Designing a nanobody against an archaeal RelE/ParE family toxin

The target is a type II toxin-antitoxin system toxin of the RelE/ParE family, from Archaea.

Target sequence: MNYEVHLSSNAYSFLKRLEKGYRTRIIGKLEMLSREPYMKDVKKIAGRKESLFRVRVGPYRILYEVLEEKKVILVIKIDKRSRVYR

Starting nanobody, numbered sequentially rather than by an antibody scheme: QVQLQESGGGLVQAGGSLRLSCAASGRTSSVSAMGWFRQAPGTEREFVAAISRRSGRAYYADSVKGRFTISIDKAKNTVYLQMNSLKPEDTAVYYCAAGNIFFFPEGRRYWGQGTQVTVSS

Predicted structure:
Amino acid sequence: MNYEVHLSSNAYSFLKRLEKGYRTRIIGKLEMLSREPYMKDVKKIAGRKESLFRVRVGPYRILYEVLEEKKVILVIKIDKRSRVYR
Amino acid sequence: QVQLQESGGGLVQAGGSLRLSCAASGRTSSVSAMGWFRQAPGTEREFVAAISRRSGRAYYADSVKGRFTISIDKAKNTVYLQMNSLKPEDTAVYYCAAGNIFFFPEGRRYWGQGTQVTVSS
Repeated sequence: MNYEVHLSSNAYSFLKRLEKGYRTRIIGKLEMLSREPYMKDVKKIAGRKESLFRVRVGPYRILYEVLEEKKVILVIKIDKRSRVYR
Repeated sequence: QVQLQESGGGLVQAGGSLRLSCAASGRTSSVSAMGWFRQAPGTEREFVAAISRRSGRAYYADSVKGRFTISIDKAKNTVYLQMNSLKPEDTAVYYCAAGNIFFFPEGRRYWGQGTQVTVSS
């Protein structure tokens, strides 16, 4: 139980509006990340000054940053993976 | 594995104050935060406030910001909720909780049994 999980305002608002079933699944994934932020099913995002990662939960993608010095996971945003601009 | 004991609930007039306490025991190292949810009849349990056991950083629901203050005594493993300027809308059963993801009731966590807060007009 090693990392604190913080939500950006956008991530919090997204989860608040989300239907309960998917909110439960996303929160479950965040609990797993709090124990193991570098799980093998996450993807590191290149080219950033901080370690940025993404992970999927159903149709949703969670973008987060690991602040190792403080032992914090900052959830930057959560969005749907749809191809909205096809 | 973590036991939570609440106290401090009661009946108070609008505009008044109450202080809730929650003592934690057991394997408290397994949780990073403690805090409070509340539930009025016919509603979902909603987040009120949380505090990090490591940093002491506090988080509040919008409906209580500026009126409620959460604090922690790490030596006693006890969190406090100072509730000022109470309104009838604050009437609920208040549950102490301990866990790692705190902002929504869906997370896995330990719960106290709840303490009633009733705010009369």

All structures and binding effects here are model predictions, and experiments might show something different.

Problem 1. The first baseline is the starting nanobody, whose A33 in CDR1 has no steady contact with the target. What happens with a swap of A to V at position 33?

Solution. The swap is predicted to be advantageous. V33 packs against E4, on a strand of the target. Its two extra methyl groups probably reach the nonpolar stem of the glutamate, which alanine is too short to do. V33 joins the baseline.

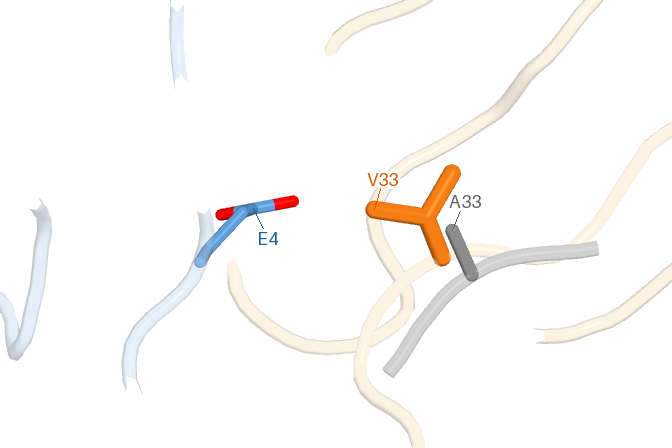
A to V at position 33 beside target E4, with the old side chain in gray, the new one in orange and the target in blue. In every panel, a dashed line is a polar contact in that particular model; some don't hold up in repeat predictions, and the text doesn't count them.

Problem 2. The binder's R54, in CDR2, hydrogen-bonds to the backbone of target N2 and K71. Its F104, in CDR3, rests against target Y12, L15, K16, R23 and I27. What follows from R to D at position 54 together with F to D at position 104?

Solution. The modelled interaction gets much weaker, with no reliable placement of the binder, and the baseline stays. Aspartate would be a poor substitute for a ring lying among nonpolar groups, but this trial alone cannot separate the swaps.

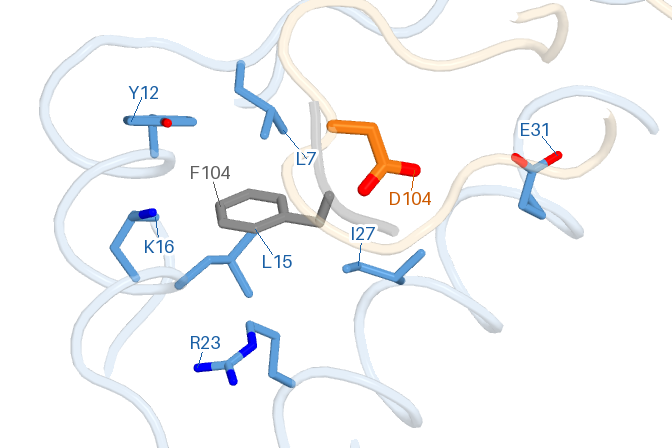
F to D at position 104, with target L7, Y12, L15, K16, R23, I27 and E31.

Problem 3. What does R to D at position 54 do alone, replacing the arginine that bonds to the backbone of target N2 and K71?

Solution. It is predicted to be tolerated, and the baseline is unchanged. D54 makes no lasting contact. Elsewhere, binder N100 gains a hydrogen bond to target S34, and framework residue E44 of the binder loses its salt bridge to target K20. The arginine's bonds appear dispensable, which points to the loss of F104 as the main trouble in trial 2.

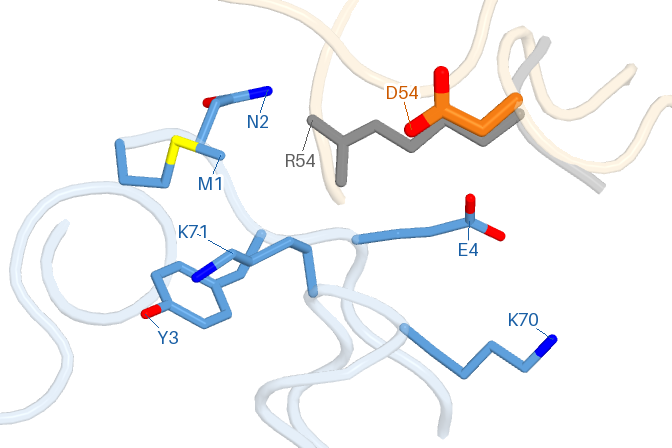
R to D at position 54, with target N2, E4, K70 and K71.

Problem 4. The binder's F103, in CDR3, only grazes target L7 and Y12. How does F to L at position 103 fare?

Solution. The swap is computed to be unfavorable and is dropped. L103 packs against target Y12 and binder F104 picks up target L7, while the salt bridge from binder E44 to target K20 disappears. A flat aromatic ring may suit the space beside the tyrosine better than a branched chain, even when its contact looks light.

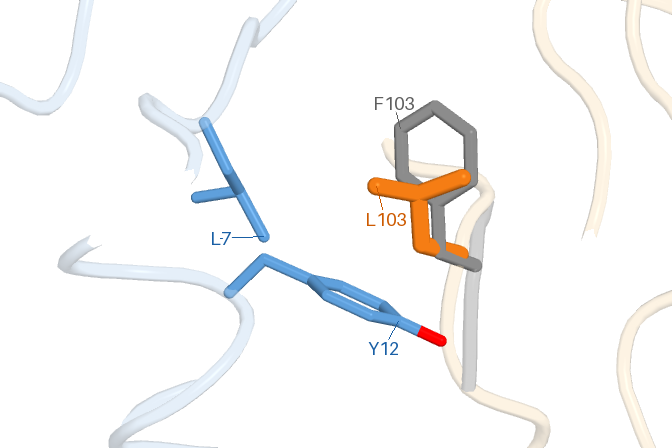
F to L at position 103, with target L7 and Y12.

Problem 5. Binder R54 still bonds to the backbone of target N2 and K71. What about R to S at position 54?

Solution. The modelled interaction gets weaker, and the binder has no dependable docked position, so R54 stays. Since aspartate gives up the same bonds at no evident cost, the contacts do not explain this result.

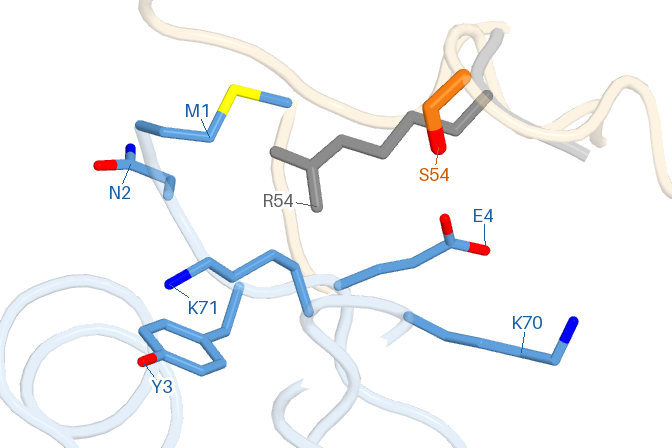
R to S at position 54, with target N2, E4, K70 and K71.

Problem 6. In CDR3, the binder's E106 lies against target K20, R23 and T24 and forms a salt bridge with R23. What is the effect of E to S at position 106?

Solution. The modelled interaction gets much stronger, and S106 enters the baseline. The serine touches and hydrogen-bonds to target E31. Further away, binder S32 trades packing on target E4 for a hydrogen bond, binder R54 gains a salt bridge to that same glutamate, and binder Y59 bonds to target H6. The bridge from binder E44 to target K20 is lost.

A smaller, neutral residue plausibly lets the loop settle near the acidic E31 of the target. An exposed salt bridge can be worth little, because both charges are already well served by water.

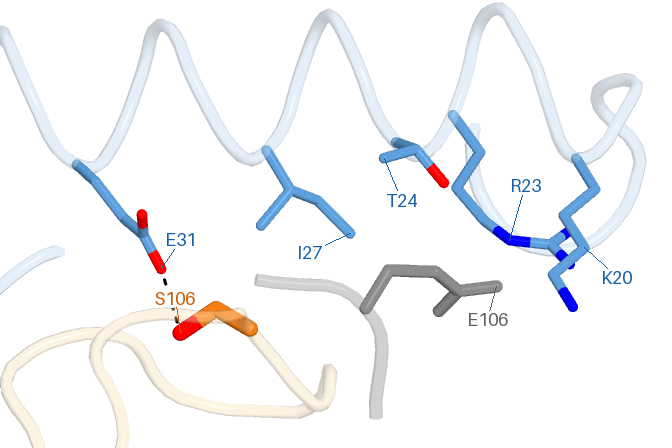
E to S at position 106, with target K20, R23, T24, I27 and E31.

Problem 7. The binder's N100, in CDR3, makes a backbone-to-backbone hydrogen bond with V5 on a target strand. What comes of N to L at position 100?

Solution. This is predicted to be severely damaging and is not kept. No trustworthy complex emerges. Leucine has the same backbone groups, so the asparagine side chain probably matters indirectly, perhaps by holding the loop in shape through its polar amide.

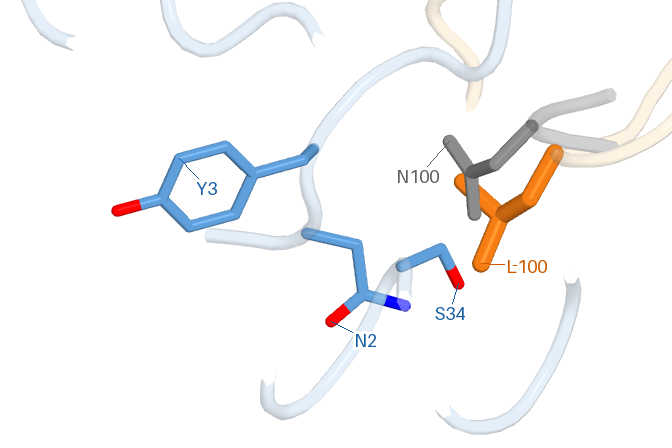
N to L at position 100, with target N2, Y3 and S34.

Problem 8. Binder N100 pairs with the backbone of target V5, and binder F103 now packs against target L7 and Y12. What if N to Y at position 100 is combined with F to K at position 103?

Solution. The pair is computed to be highly unfavorable, leaving the binder's placement uncertain and the baseline as it was. Tyrosine may crowd the backbone pairing, and lysine brings a charge to a nonpolar contact. Either or both could be responsible.

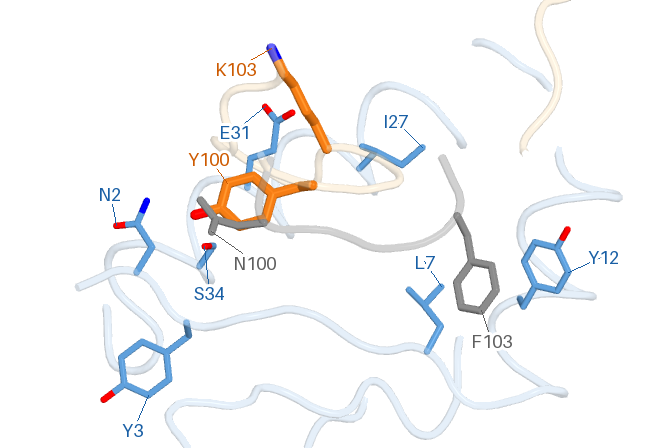
N to Y at position 100 and F to K at position 103, overlaid on the baseline's pose, with target N2, Y3, L7, Y12 and S34.

Problem 9. Binder R54 now has a salt bridge to target E4 as well as its bonds to the backbone of target N2 and K71. Binder G107, in CDR3, just brushes target E31. How do R to L at position 54 and G to R at position 107 fare together?

Solution. The modelled interaction hardly changes, and neither swap is adopted. L54 makes only faint contact with target E4, and R107 bonds through its backbone to target E31. Both swaps may be neutral, or a gain may offset a loss.

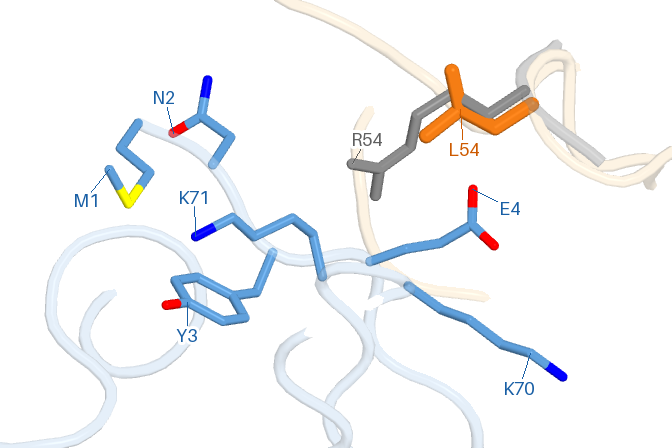
R to L at position 54, with target N2, E4, K70 and K71.

Problem 10. In CDR3, binder I101 packs against target V5, L30 and E31. Binder R108 bonds through its backbone to target E31 and touches both E31 and R35, which puts two positive charges close together. What results from I to L at position 101 with R to Y at position 108?

Solution. The combination is predicted to be advantageous, and both swaps join the baseline. L101 touches the same target residues as before, while Y108 has no steady contact. Binder S32 regains packing on target E4, and binder E44 its bridge to target K20. The binder loses the R54 bridge to target E4, an F102 backbone bond to target V5, and F103 packing on target L7.

Leucine may fit the nonpolar patch better, or removing the arginine may ease repulsion, although binder R109 now sits near target R35 instead. Neither swap can be credited alone.

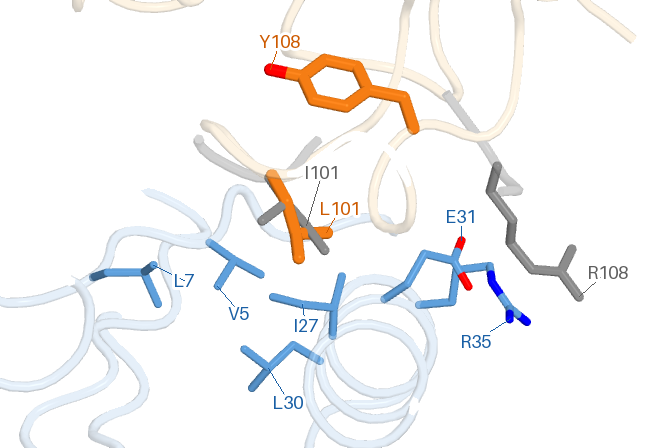
I to L at position 101 and R to Y at position 108, with target V5, I27, L30, E31 and R35.

Problem 11. In this baseline, binder S106 only skims target T24 and I27. What does S to N at position 106 do?

Solution. The swap is predicted to be tolerated, with no real gain, so serine stays. N106 packs against both target residues and hydrogen-bonds to the backbone of T24. Its similar showing suggests that being compact and uncharged matters more here than any particular bond.

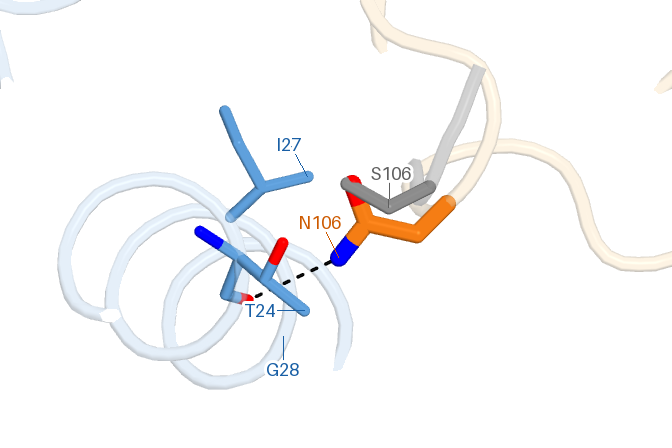
S to N at position 106, with target T24, I27 and G28.

Problem 12. Binder F103 lies against target Y12. How does the design respond to F to I at position 103?

Solution. The modelled interaction gets far weaker, and F103 is retained. I103 still packs against target Y12, so the contacts alone do not account for the drop. Taken with the leucine trial, it suggests that the aromatic ring matters and that hydrophobicity is not enough.

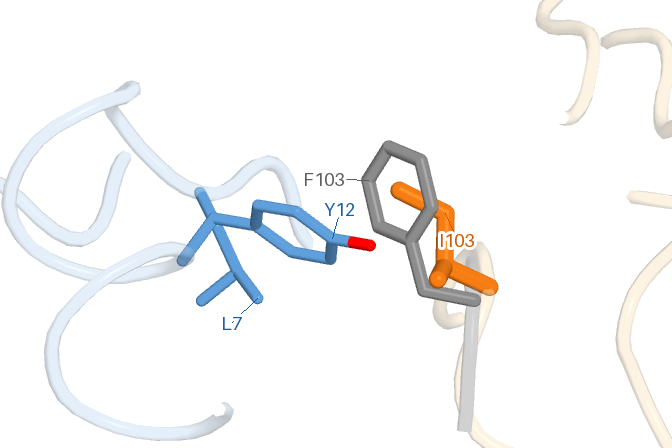
F to I at position 103, with target L7 and Y12.

Problem 13. The binder's S52, in CDR2, hydrogen-bonds to target E4. What happens with S to V at position 52?

Solution. The swap is computed to be strongly unfavorable, with no convincing bound arrangement, and the baseline stands. Valine is bulkier and has no hydroxyl, so it probably crowds the target's carboxylate while depriving it of a partner.

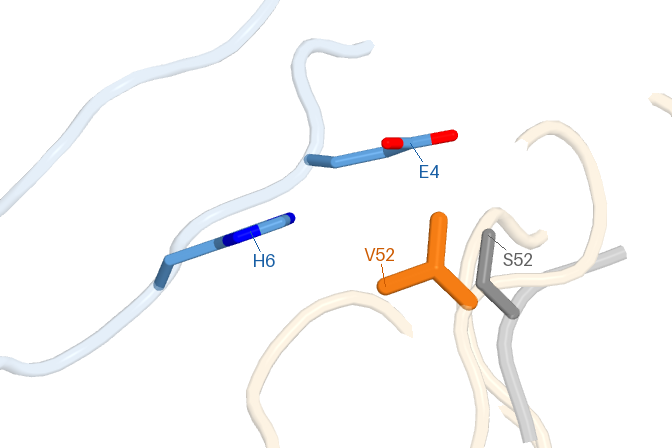
S to V at position 52, with target E4 and H6.

Problem 14. Binder S30, in CDR1, bonds through its backbone to target N2, and binder N100 pairs with the backbone of target V5. What follows from S to R at position 30 plus N to A at position 100?

Solution. The pair is predicted to be damaging and is set aside. Both backbone bonds survive, and binder F104 adds a contact with target L7. The cost presumably lies in a side chain, though this trial does not say which.

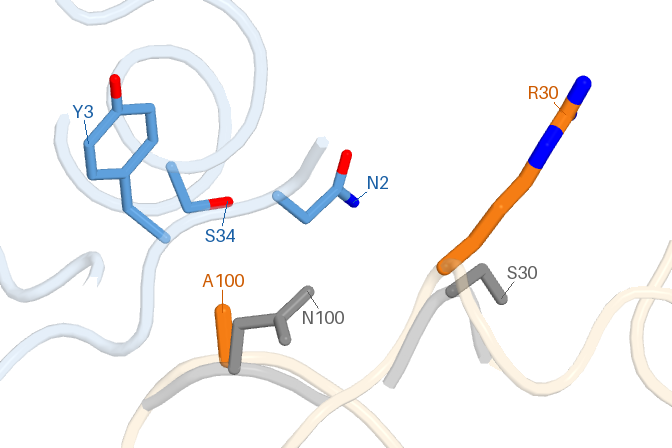
N to A at position 100 and S to R at position 30, with target N2, Y3 and S34.

Problem 15. What does S to R at position 30 do by itself, where the binder's backbone bonds to target N2?

Solution. The modelled interaction stays about the same, and S30 remains. R30 keeps the bond, as expected for one that does not use the side chain. This implicates the alanine in trial 14 and supports a role for the asparagine side chain at binder position 100.

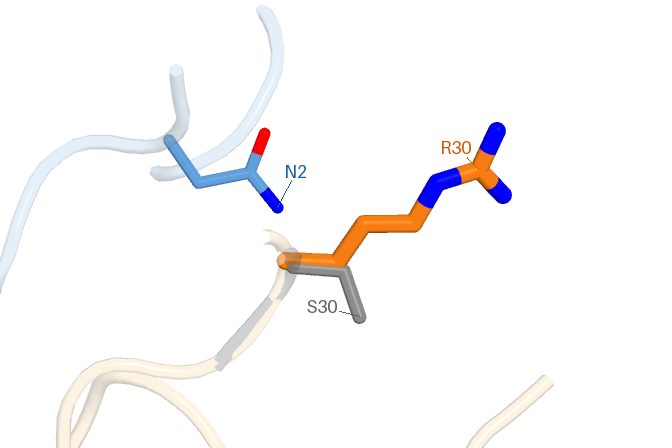
S to R at position 30, with target N2.

Problem 16. Binder S52 hydrogen-bonds to target E4, and binder L101 packs against target V5, L30 and E31. What is the effect of S to Q at position 52 with L to I at position 101?

Solution. Together they are predicted to be very damaging, and neither is kept. Q52 lies against target E4 and H6 and bonds to the backbone of target V5, while I101 keeps the leucine's contacts and adds target I27. Binder R54 gains contacts with target E4 and K70, but binder S32 and V33 lose their hold on E4.

The longer glutamine may disrupt the cluster around that glutamate. It is the likelier cause, since earlier baselines accommodate I101, but it is not tested alone.

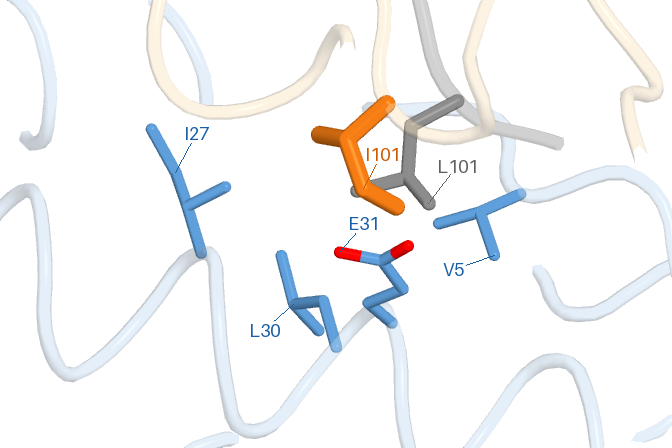
L to I at position 101, with target V5, I27, L30 and E31.

The best design overall is the baseline from trial 10, whose modelled interaction is much stronger than that of the starting nanobody. It carries A to V at position 33, I to L at position 101, E to S at position 106 and R to Y at position 108.

Final sequence: QVQLQESGGGLVQAGGSLRLSCAASGRTSSVSVMGWFRQAPGTEREFVAAISRRSGRAYYADSVKGRFTISIDKAKNTVYLQMNSLKPEDTAVYYCAAGNLFFFPSGYRYWGQGTQVTVSS

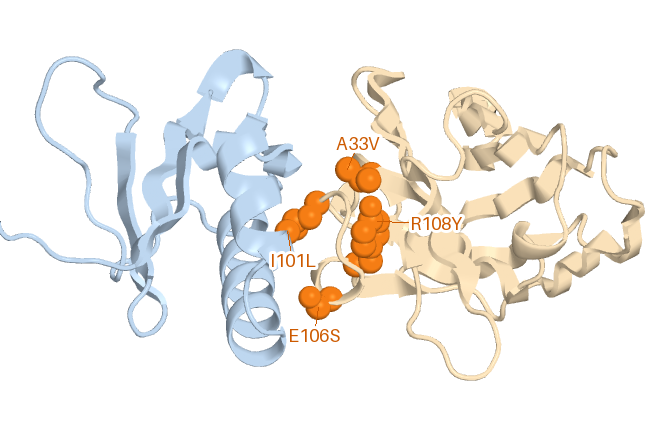
The whole final complex, with the target in pale blue, the binder in pale orange and the side chains that differ from the start as orange spheres.

Around target E4, the predictions favor small hydrogen-bonding residues and modest packing: serines at binder positions 32 and 52, with valine at 33. Along the same target strand, they favor asparagine at binder position 100, whose backbone pairs with target V5, while binder F102 covers target E4 and H6. Toward the target's helices they favor an aliphatic residue at binder position 101, aromatic rings at 103 and 104 against target Y12 and its neighbors, and a compact, neutral polar residue at 106. Binder position 30 accepts arginine, while position 54 gives mixed results.

The predictions argue against larger side chains at binder position 52, leucine or alanine at 100, aliphatic replacements at 103, and acidic residues at 104 or 106, even where a salt bridge is on offer.